# Editing an antibody Fv against the biofilm growth-associated repressor

The target was the biofilm growth-associated repressor from Pseudomonadota.

Target sequence: MTVRVDTDIQDAMKQAALGASEILRGLSNADRLLLMCQLSQGEANVAQLEAAVGIHQPTLSQQLGVLRRLKLVETRRTGKTDFLSH

Starting Fv, with heavy (HC) and light (LC) chains each numbered sequentially: VH: QVQLVQSGAEVKKPGSSVKVSCKASGGDFKYFDYSWVRQAPGQGLEWMGGILLVDNRANYAQKFQGRVTITADESTSTAYMELSSLRSEDTAVYYCAREYLEEEGDDYYYEDAFGIWGQGTTVTVSS VL: QSALTQPASVSASPGQSITISCTGTSSDIGRYNDVSWYQQHPGKAPKLLIFDVSRRPSGVSHRFSGSKSGNTASLTISGLQAEDEADYYCSSFPLINTWVFGTGTKVTVL

In silico complex, binder last:
């Protein structure tokens, strides 16, 4: 079964490439790149993000939703909802 | 207030296609993502795919890849799901659903949940 | 894409509390807080009860509560009423742009 080892490695590489492709596709948007850049500096709520990057509602929250579904950001609720990068 | 109204029941023959519509009322159609979920008689809910309107990009469950096409028409506020090569096991109720919008004061948050559902469209595939 | 595991049925008398489990893996339940719960009466569309593991949309009774521990999410219905007799589904978002539902639980009010 020695050939099996090479096939398993190829399958794992294909899955990683597909995952990376989905992330890159999601990040191929200027607004989402700006949000990731801002969130790399610390967590922020929607009002703080709007002030920092100049993206307005409802577009801002829509873009954050895309990032959340890509598992690139998460939310934390201790009053207002904060967004933070993984 | 916001409603998703689906097209009427369909009876189809095996091998044909069906296209179900889902019209959103209440405005703001382009700011939401829509999904299609089906339920065979006596069975559970099954996610088929959805469309991200911000990117105009559809994603499909692996089981349906190649047979399902999900589209949207912003001018009519309508999402569509087309399922091809129908078989008897495709007999089901087909629901469209919109992502949940959470409002906190003046802020909007799109949640990973289905907040608004259409009434369902029964598709019967019989020979 | 594996469905989340729920018990097939749960029953209790009016006024009692029940808990419905929803078991998955670390990648679908344990790692992220994207669990939601839906109620479905016969012939009706599902209705959202709980999102983000434990939050209730406006208009949903406080008798419904959600939690999770490890790879298991739970829906608790307190003060069980006849109208609670329905099917209940959990859901999560374990893969990028992919949703999964639980197997469903029929709740019977005795």
């Amino acid at each position: 079964m020695t050939v099996r080892v090479d096939t398993d490695i190829q399958d794992a590489m294909k899955q990683a490439a597909l995952g990376a492709s989905e992330i890159l596709r999601g990040l191929s948007n200027a607004d989402r790149l700006l949000l990731m850049c801002q969130l790399s500096q610390g967590e922020a709520n929607v009002a703080q993000l709007e002030a920092a990057v100049g993206i307005h509602q409802p577009t801002l929250s829509q873009q954050l939703g895309v990032l959340r579904r890509l598992k690139l950001v998460e939310t934390r609720r201790t009053g207002k909802t904060d967004f933070l990068s993984h | 207030q916001v409603q998703l109204v689906q097209s009427g029941a369909e009876v189809k023959k095996p091998g044909s296609s069906v296209k179900v519509s889902c019209k959103a009322s209440g405005g703001d159609f382009k700011y939401f993502d829509y999904s299609w979920v089906r339920q065979a008689p006596g069975q559970g809910l099954e996610w088929m795919g959805g469309i991200l309107l911000v990117d105009n990009r559809a994603n499909y469950a692996q089981k349906f890849q190649g047979r399902v096409t999900i589209t949207a028409d912003e001018s009519t506020s309508t999402a569509y799901m087309e399922l091809s090569s129908l078989r008897s096991e495709d007999t089901a109720v087909y629901y469209c659903a919109r992502e949940y919008l959470e409002e906190e004061g003046d802020d909007y948050y799109y949640e990973d949940a289905f907040g608004i559902w259409g009434q369902g469209t029964t598709v019967t595939v019989s020979s | 894409q594996s469905a989340l595991t729920q018990p097939a049925s749960v029953s209790a008398s009016p006024g009692q509390s029940i808990t419905i489990s929803c078991t998955g893996t670390s990648s679908d339940i344990g790692r992220y807080n994207d669990v939601s719960w839906y109620q479905q009466h016969p012939g009706k569309a599902p209705k959202l009860l709980i999102f983000d593991v434990s939050r209730r949309p406006s208009g949903v009774s406080h008798r419904f509560s959600g939690s999770k521990s490890g790879n298991t999410a739970s829906l608790t219905i307190s003060g069980l009423q006849a109208e609670d007799e329905a099917d209940y589904y959990c859901s999560s978002f374990p893969l990028i742009n992919t949703w999964v539902f639980g197997t469903g639980t029929k709740v019977t009010v005795l």

Every structure and effect below came from computational prediction, and nothing was measured in a lab.

## 1. HC Y109L + LC D52I

When HC Y109L + LC D52I was introduced, the predicted verdict for binding was no change. In CDR-H3, leucine kept the tyrosine's contact with target V46 but exchanged T81 and F83 for D82. In CDR-L2, isoleucine gave up the aspartate's salt bridges to target R68 and R77. New hydrogen bonds from HC D107 may have offset these losses. The starting Fv remained the working design.

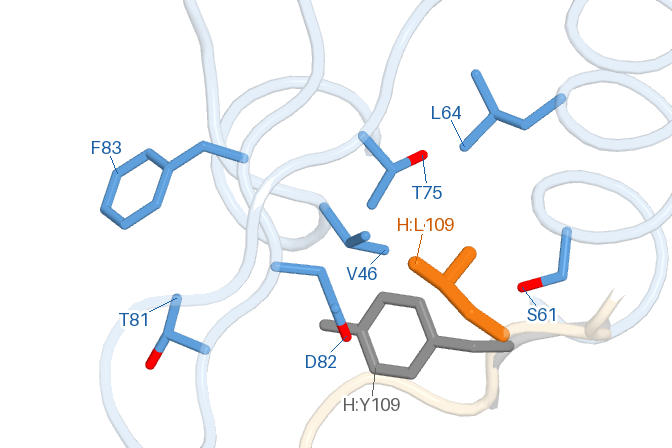
HC Y109L near target V46, T81, D82 and F83, with the old side chain gray, the new one orange and target residues blue. In every panel, a dashed line is a polar contact in that particular model; a bond that most other predictions lack is treated as absent in the text.

## 2. HC Y31K + HC Y108F

The computed outcome of HC Y31K + HC Y108F for target engagement was no change. In CDR-H1, lysine still lay against target P58 and hydrogen-bonded to Q62. In CDR-H3, phenylalanine kept the bond to target S61 and added packing against P58 and S61. Both bonds used the binder's backbone, which probably let them survive. Neither edit was kept.

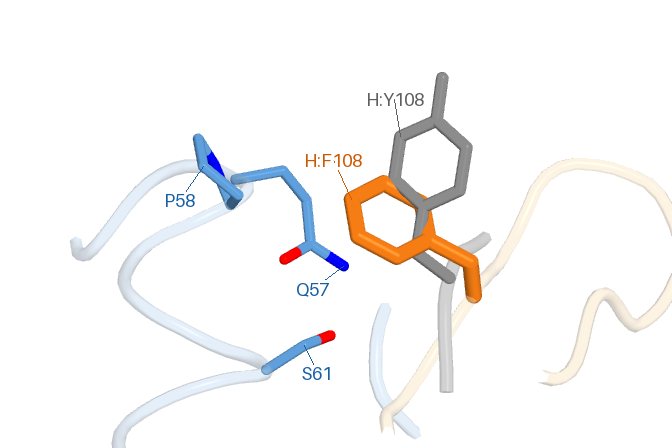
HC Y108F beside target Q57, P58 and S61.

## 3. HC E111Q

Our calculations indicated that HC E111Q was neutral toward complex formation. This CDR-H3 glutamate had formed salt bridges with target R68 and R77, whereas glutamine made a hydrogen bond to R68. The charge therefore seemed dispensable, perhaps because other acidic residues still paired with target R68. The working design was unchanged.

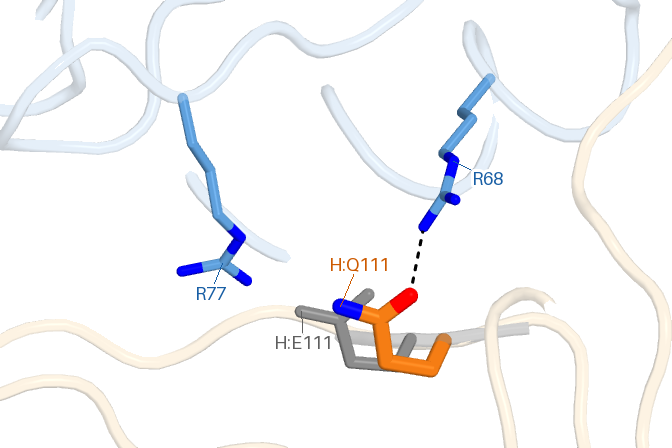
HC E111Q with target R68 and R77.

## 4. LC F93Y + LC I96Q

The LC F93Y + LC I96Q form was predicted to grip the target about as tightly as the working design. Within CDR-L3, tyrosine preserved the contacts with target R69 and K71, while glutamine lost the isoleucine's packing against target E22, I23 and L70. The contacts did not explain why that loss was tolerated. The pair was set aside.

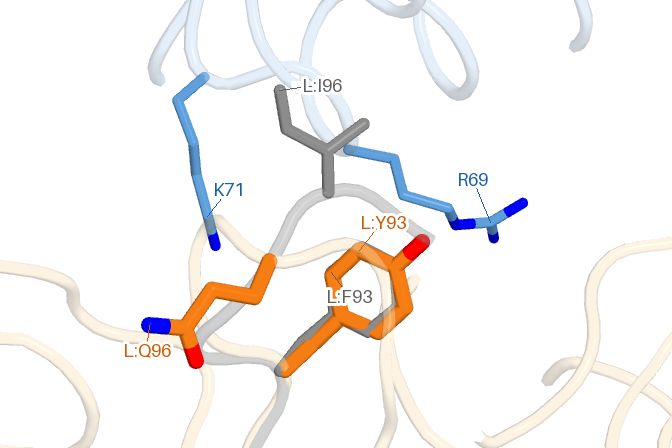
LC F93Y + LC I96Q near target R69 and K71, with the old binder overlaid on the new pose.

## 5. LC F93Y

LC F93Y alone rendered the binder neither more nor less potent in predicted binding. The ring still rested on target R69 and now also touched K71, while the backbone bond to K71 persisted. The added hydroxyl made no hydrogen bond to the target, which may explain the lack of effect. The working design stayed as it was.

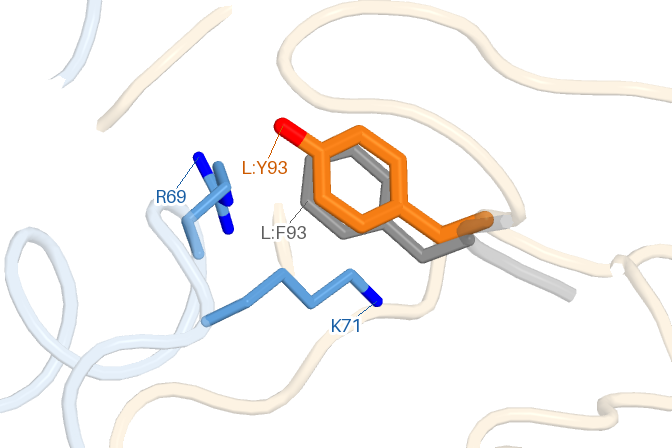
LC F93Y beside target R69 and K71.

## 6. HC Y110H + HC E111Q

As far as predicted binding went, HC Y110H + HC E111Q was beneficial. The smaller, more polar histidine sat against target S61 and Q62 as tyrosine had, and glutamine again replaced the salt bridges with a hydrogen bond to target R68. Since HC E111Q alone had been neutral, the histidine appeared to matter, by itself or together with its neighbor, though the contacts did not show why. Both CDR-H3 edits entered the working design.

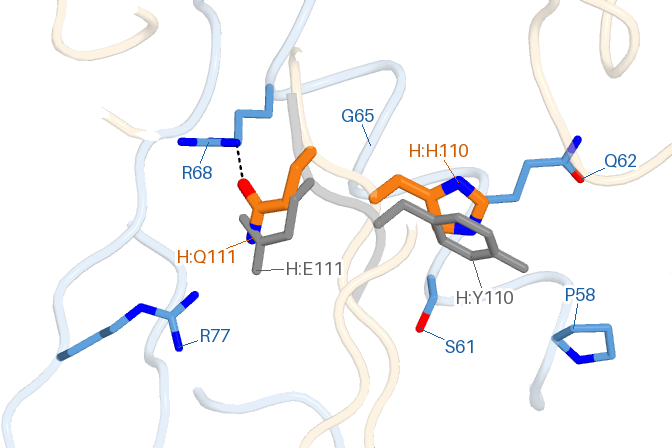
HC Y110H + HC E111Q among target S61, Q62, R68 and R77.

## 7. HC R57Y + LC F93Y

With HC R57Y + LC F93Y introduced, the computed verdict for binding was improvement. In CDR-H2, arginine had paired with target E22 but also lay against the positively charged R25. Tyrosine packed against both and hydrogen-bonded to E22, and HC D55 gained a salt bridge to target R25. LC Y93 now hydrogen-bonded to the backbone of target R69. Reduced repulsion and the new bonds were plausible causes, but neither edit could take sole credit. Both were carried forward.

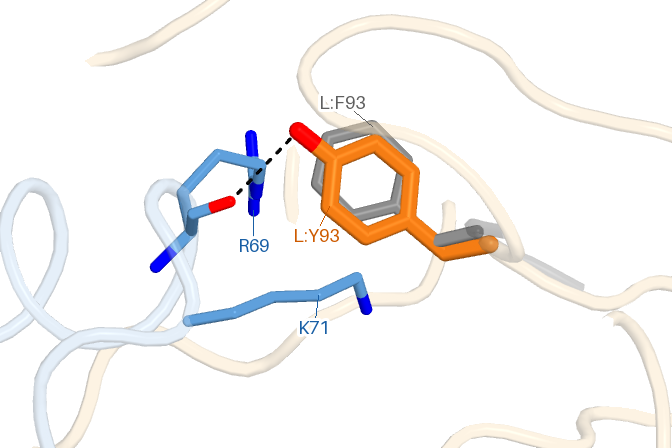
LC F93Y with target R69 and K71.

## 8. HC E99Y + HC Y109I

The modelled outcome of HC E99Y + HC Y109I for target engagement was a loss. Tyrosine at HC 99 touched target R69 but could not replace the glutamate's salt bridge. Isoleucine at HC 109 left the patch of target V46, T81 and F83 for L64 and T75, and HC E102 and E104 lost their salt bridges to target R77. Weaker charge pairing across CDR-H3 may have contributed. Both edits were dropped.

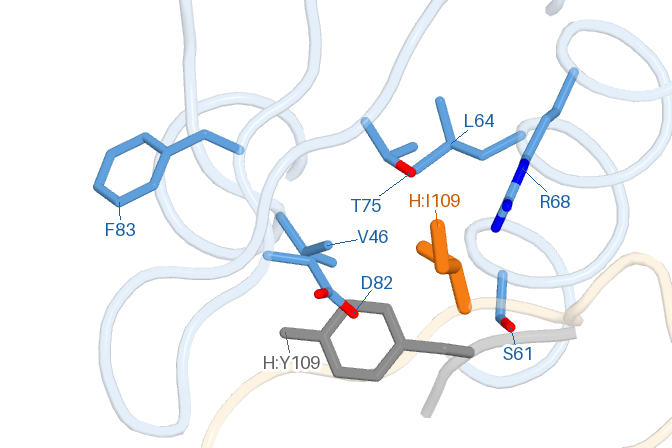
HC Y109I among target V46, L64, T75 and F83.

## 9. HC D55T + LC I96V

Our calculations indicated that HC D55T + LC I96V disfavored complex formation. The CDR-H2 aspartate had bridged target R25 and R32, whereas neutral threonine only touched R25 and hydrogen-bonded to E22. The shorter valine kept target L70 but traded I23 for K71. Losing the salt bridges was a likely cost, though it was not tested separately. Neither edit was retained.

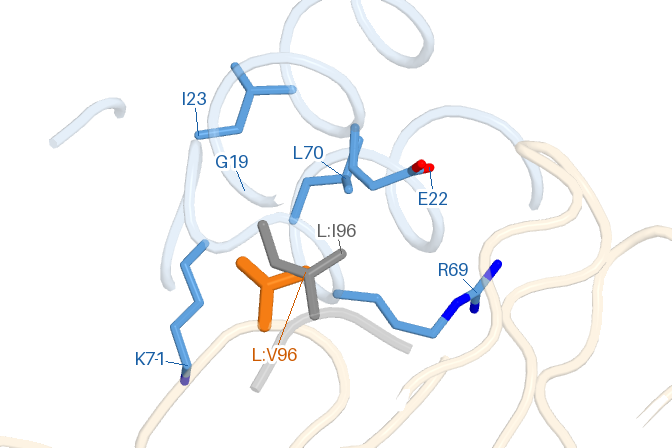
LC I96V near target I23, L70 and K71.

## 10. LC D34W

The LC D34W form was expected to grip the target less tightly. In CDR-L1, the aspartate's salt bridge to target K71 gave way to tryptophan packing against R68 and K71. A bulky ring was apparently a poor substitute for negative charge beside these basic residues, and the aspartate stayed.

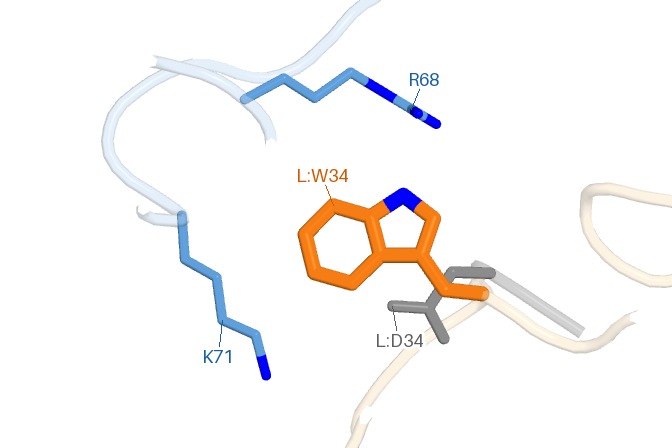
LC D34W beside target R68 and K71.

## 11. HC D55E + LC Y93F

HC D55E + LC Y93F rendered the binder far less potent in predicted binding. Glutamate, one methylene longer than aspartate, kept the salt bridge to target R32 but lost the one to R25. Phenylalanine kept the ring packing but lacked the hydroxyl to bond with the backbone of target R69. The large drop suggested that precise polar geometry mattered at one or both sites. The pair was discarded.

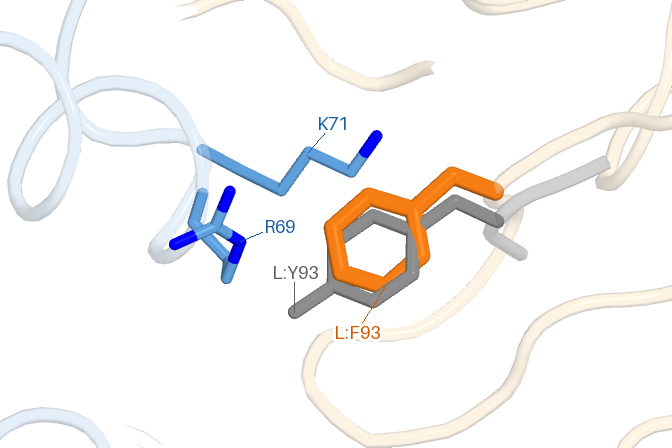
LC Y93F with target R69 and K71.

## 12. HC F32Q + HC V54H

For computed binding, HC F32Q + HC V54H was detrimental. The CDR-H1 phenylalanine had only grazed target Q62, and glutamine made no lasting contact. In CDR-H2, histidine lay against target Q62 as valine had. These small differences did not explain the result, and neither edit was kept.

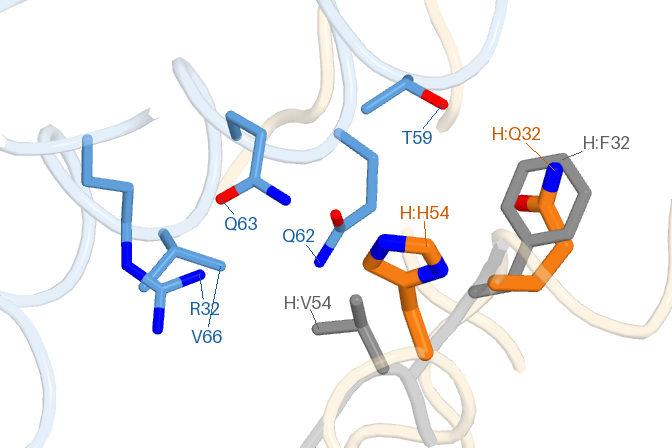
HC F32Q + HC V54H near target R32, Q62 and V66.

## 13. LC L95R

When LC L95R was introduced, the predicted verdict for binding was improvement. Leucine and arginine alike only brushed target K71 from this CDR-L3 position. Elsewhere, LC D34 gained a salt bridge to target R68, and LC D52 gained one to target R77. The benefit may thus have been indirect, through a shift in how the light chain sat. The edit joined the working design.

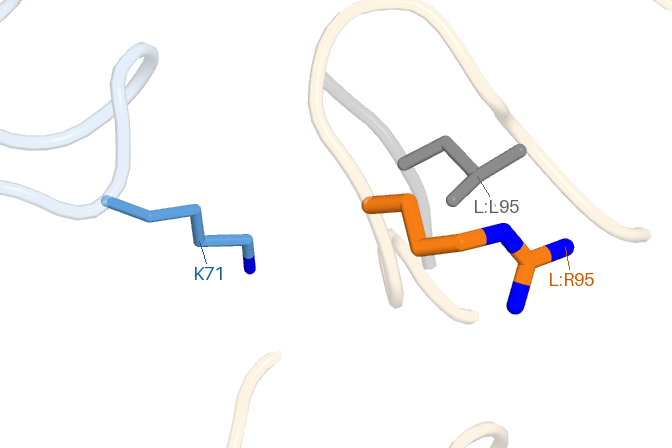
LC L95R beside target K71.

## 14. HC D33R + LC P94G

The predicted outcome of HC D33R + LC P94G for target engagement was a loss. In CDR-H1, a salt bridge to target R69 became a close approach of like charges. Glycine lost the proline's faint contact with target K71 and may have loosened CDR-L3, as LC Y93 lost its backbone bond to that lysine. Either edit could have been responsible, and both were dropped.

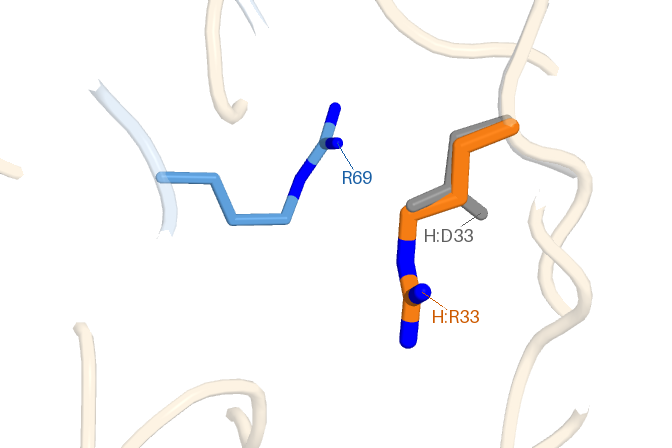
HC D33R beside target R69.

## 15. HC Y57F + LC Y93L

Our calculations indicated that HC Y57F + LC Y93L strongly disfavored complex formation. Both positions kept their packing partners, but HC 57 lost its hydrogen bond to target E22 and LC 93 lost its bond to the backbone of target R69. HC E104 also let go of target R77 and T81. This suggested that packing alone could not replace one or both tyrosines, which stayed in the working design.

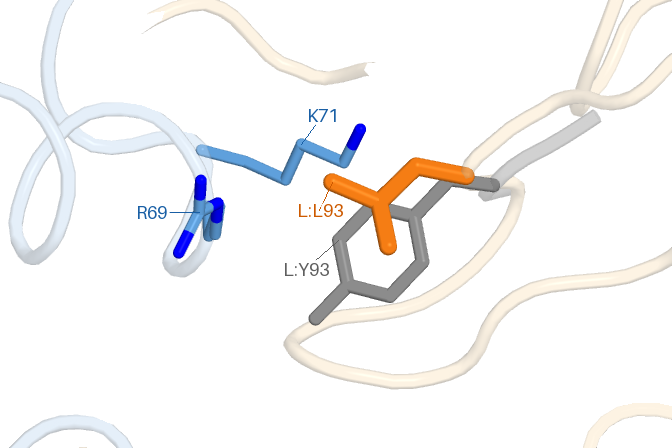
LC Y93L with target R69 and K71.

## 16. HC Y109W + HC D112E

The HC Y109W + HC D112E form was modelled as gripping the target less tightly. Tryptophan touched a broader surface, including target L64 and T75, and hydrogen-bonded to D82, but left T81 and F83. Glutamate at HC 112 kept the salt bridge to target R69 and lost the one to R68. As in step 8, HC E102 and E104 separated from target R77, so the extra packing may have come at the expense of charge pairing. The edits were not adopted.

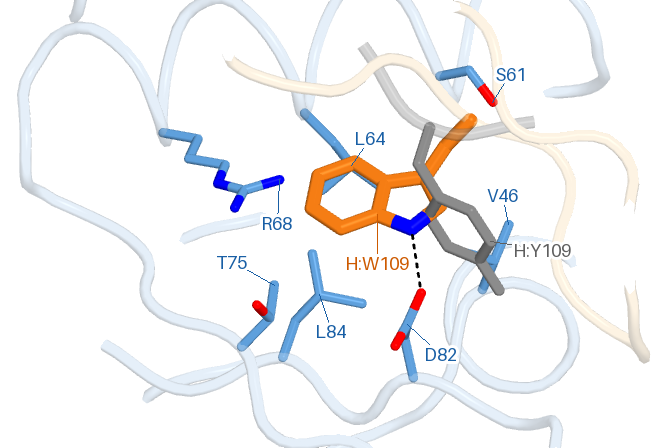
HC Y109W among target V46, L64, T75 and D82.

## 17. HC Y108F

HC Y108F rendered the binder less potent in computed binding. The backbone bond to target S61 remained, but HC E104 lost its bond to target T81, and HC Y109 came away from target T81 and F83. The same edit had been tolerated alongside HC Y31K in step 2, so its effect seemed indirect and dependent on the surrounding sequence. Tyrosine was retained.

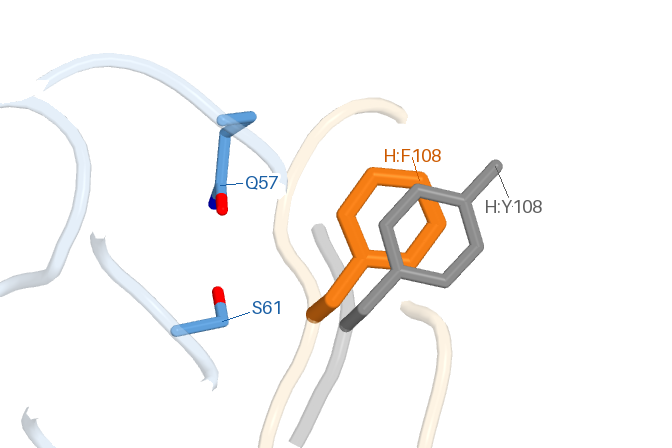
HC Y108F near target Q57 and S61.

## 18. LC Y93T

As far as predicted binding went, LC Y93T was detrimental. Threonine kept the backbone bond to target K71 and added a side-chain bond to it, but lost the ring packing and the bond to the backbone of target R69. HC Q111 and D112 also lost contacts with target R69, and LC D34 lost its salt bridge to target R68. A hydroxyl on a short side chain apparently lacked tyrosine's reach. The edit was dropped.

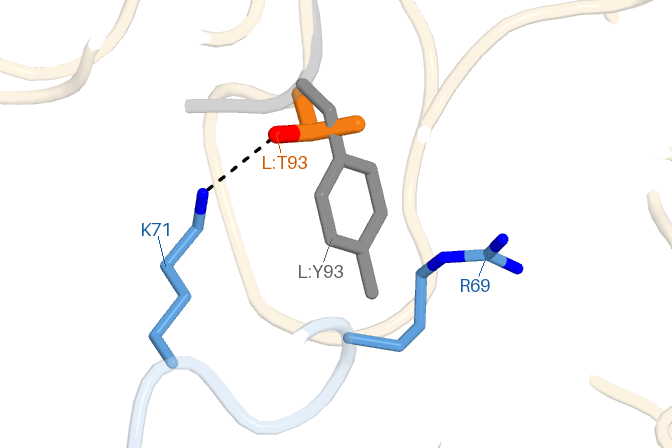
LC Y93T beside target R69 and K71.

## Final design and target preferences

The best design came from step 13 and carried HC R57Y + HC Y110H + HC E111Q + LC F93Y + LC L95R. It was predicted to bind far better than the starting Fv, with a confidently modelled interface.

Final sequence: VH: QVQLVQSGAEVKKPGSSVKVSCKASGGDFKYFDYSWVRQAPGQGLEWMGGILLVDNYANYAQKFQGRVTITADESTSTAYMELSSLRSEDTAVYYCAREYLEEEGDDYYHQDAFGIWGQGTTVTVSS VL: QSALTQPASVSASPGQSITISCTGTSSDIGRYNDVSWYQQHPGKAPKLLIFDVSRRPSGVSHRFSGSKSGNTASLTISGLQAEDEADYYCSSYPRINTWVFGTGTKVTVL

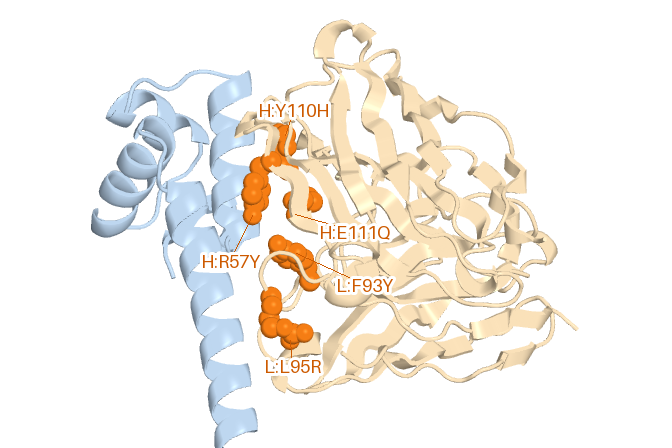
The final complex, with the target pale blue, the binder pale orange and side chains that differ from the start as orange spheres.

The predictions favored acidic side chains facing the target's basic residues. HC D55 met target R25 and R32; HC D33, E99 and D112 surrounded target R69; HC E102 and E104 reached target R77; and LC D34 paired with target R68 and K71. Not every acid was needed, since glutamine served at HC 111 and an early variant tolerated losing LC D52.

They also favored tyrosines that both packed and hydrogen-bonded, at HC 57 against target E22 and R25 and at LC 93 against target R69 and K71. In CDR-H3, the preferred set was HC Y108, Y109, H110 and Q111, with HC Y109 resting on target V46, T81 and F83. Arginine at LC 95 helped despite having almost no direct contact.

The predictions argued against removing or reversing the charges at HC 33, HC 55, HC 99 and LC 34, lengthening the aspartates at HC 55 and HC 112, replacing those tyrosines, or making HC F32 and V54 polar. Many of these warnings came from paired edits, and only LC D34W, HC Y108F and LC Y93T were computed to weaken binding on their own.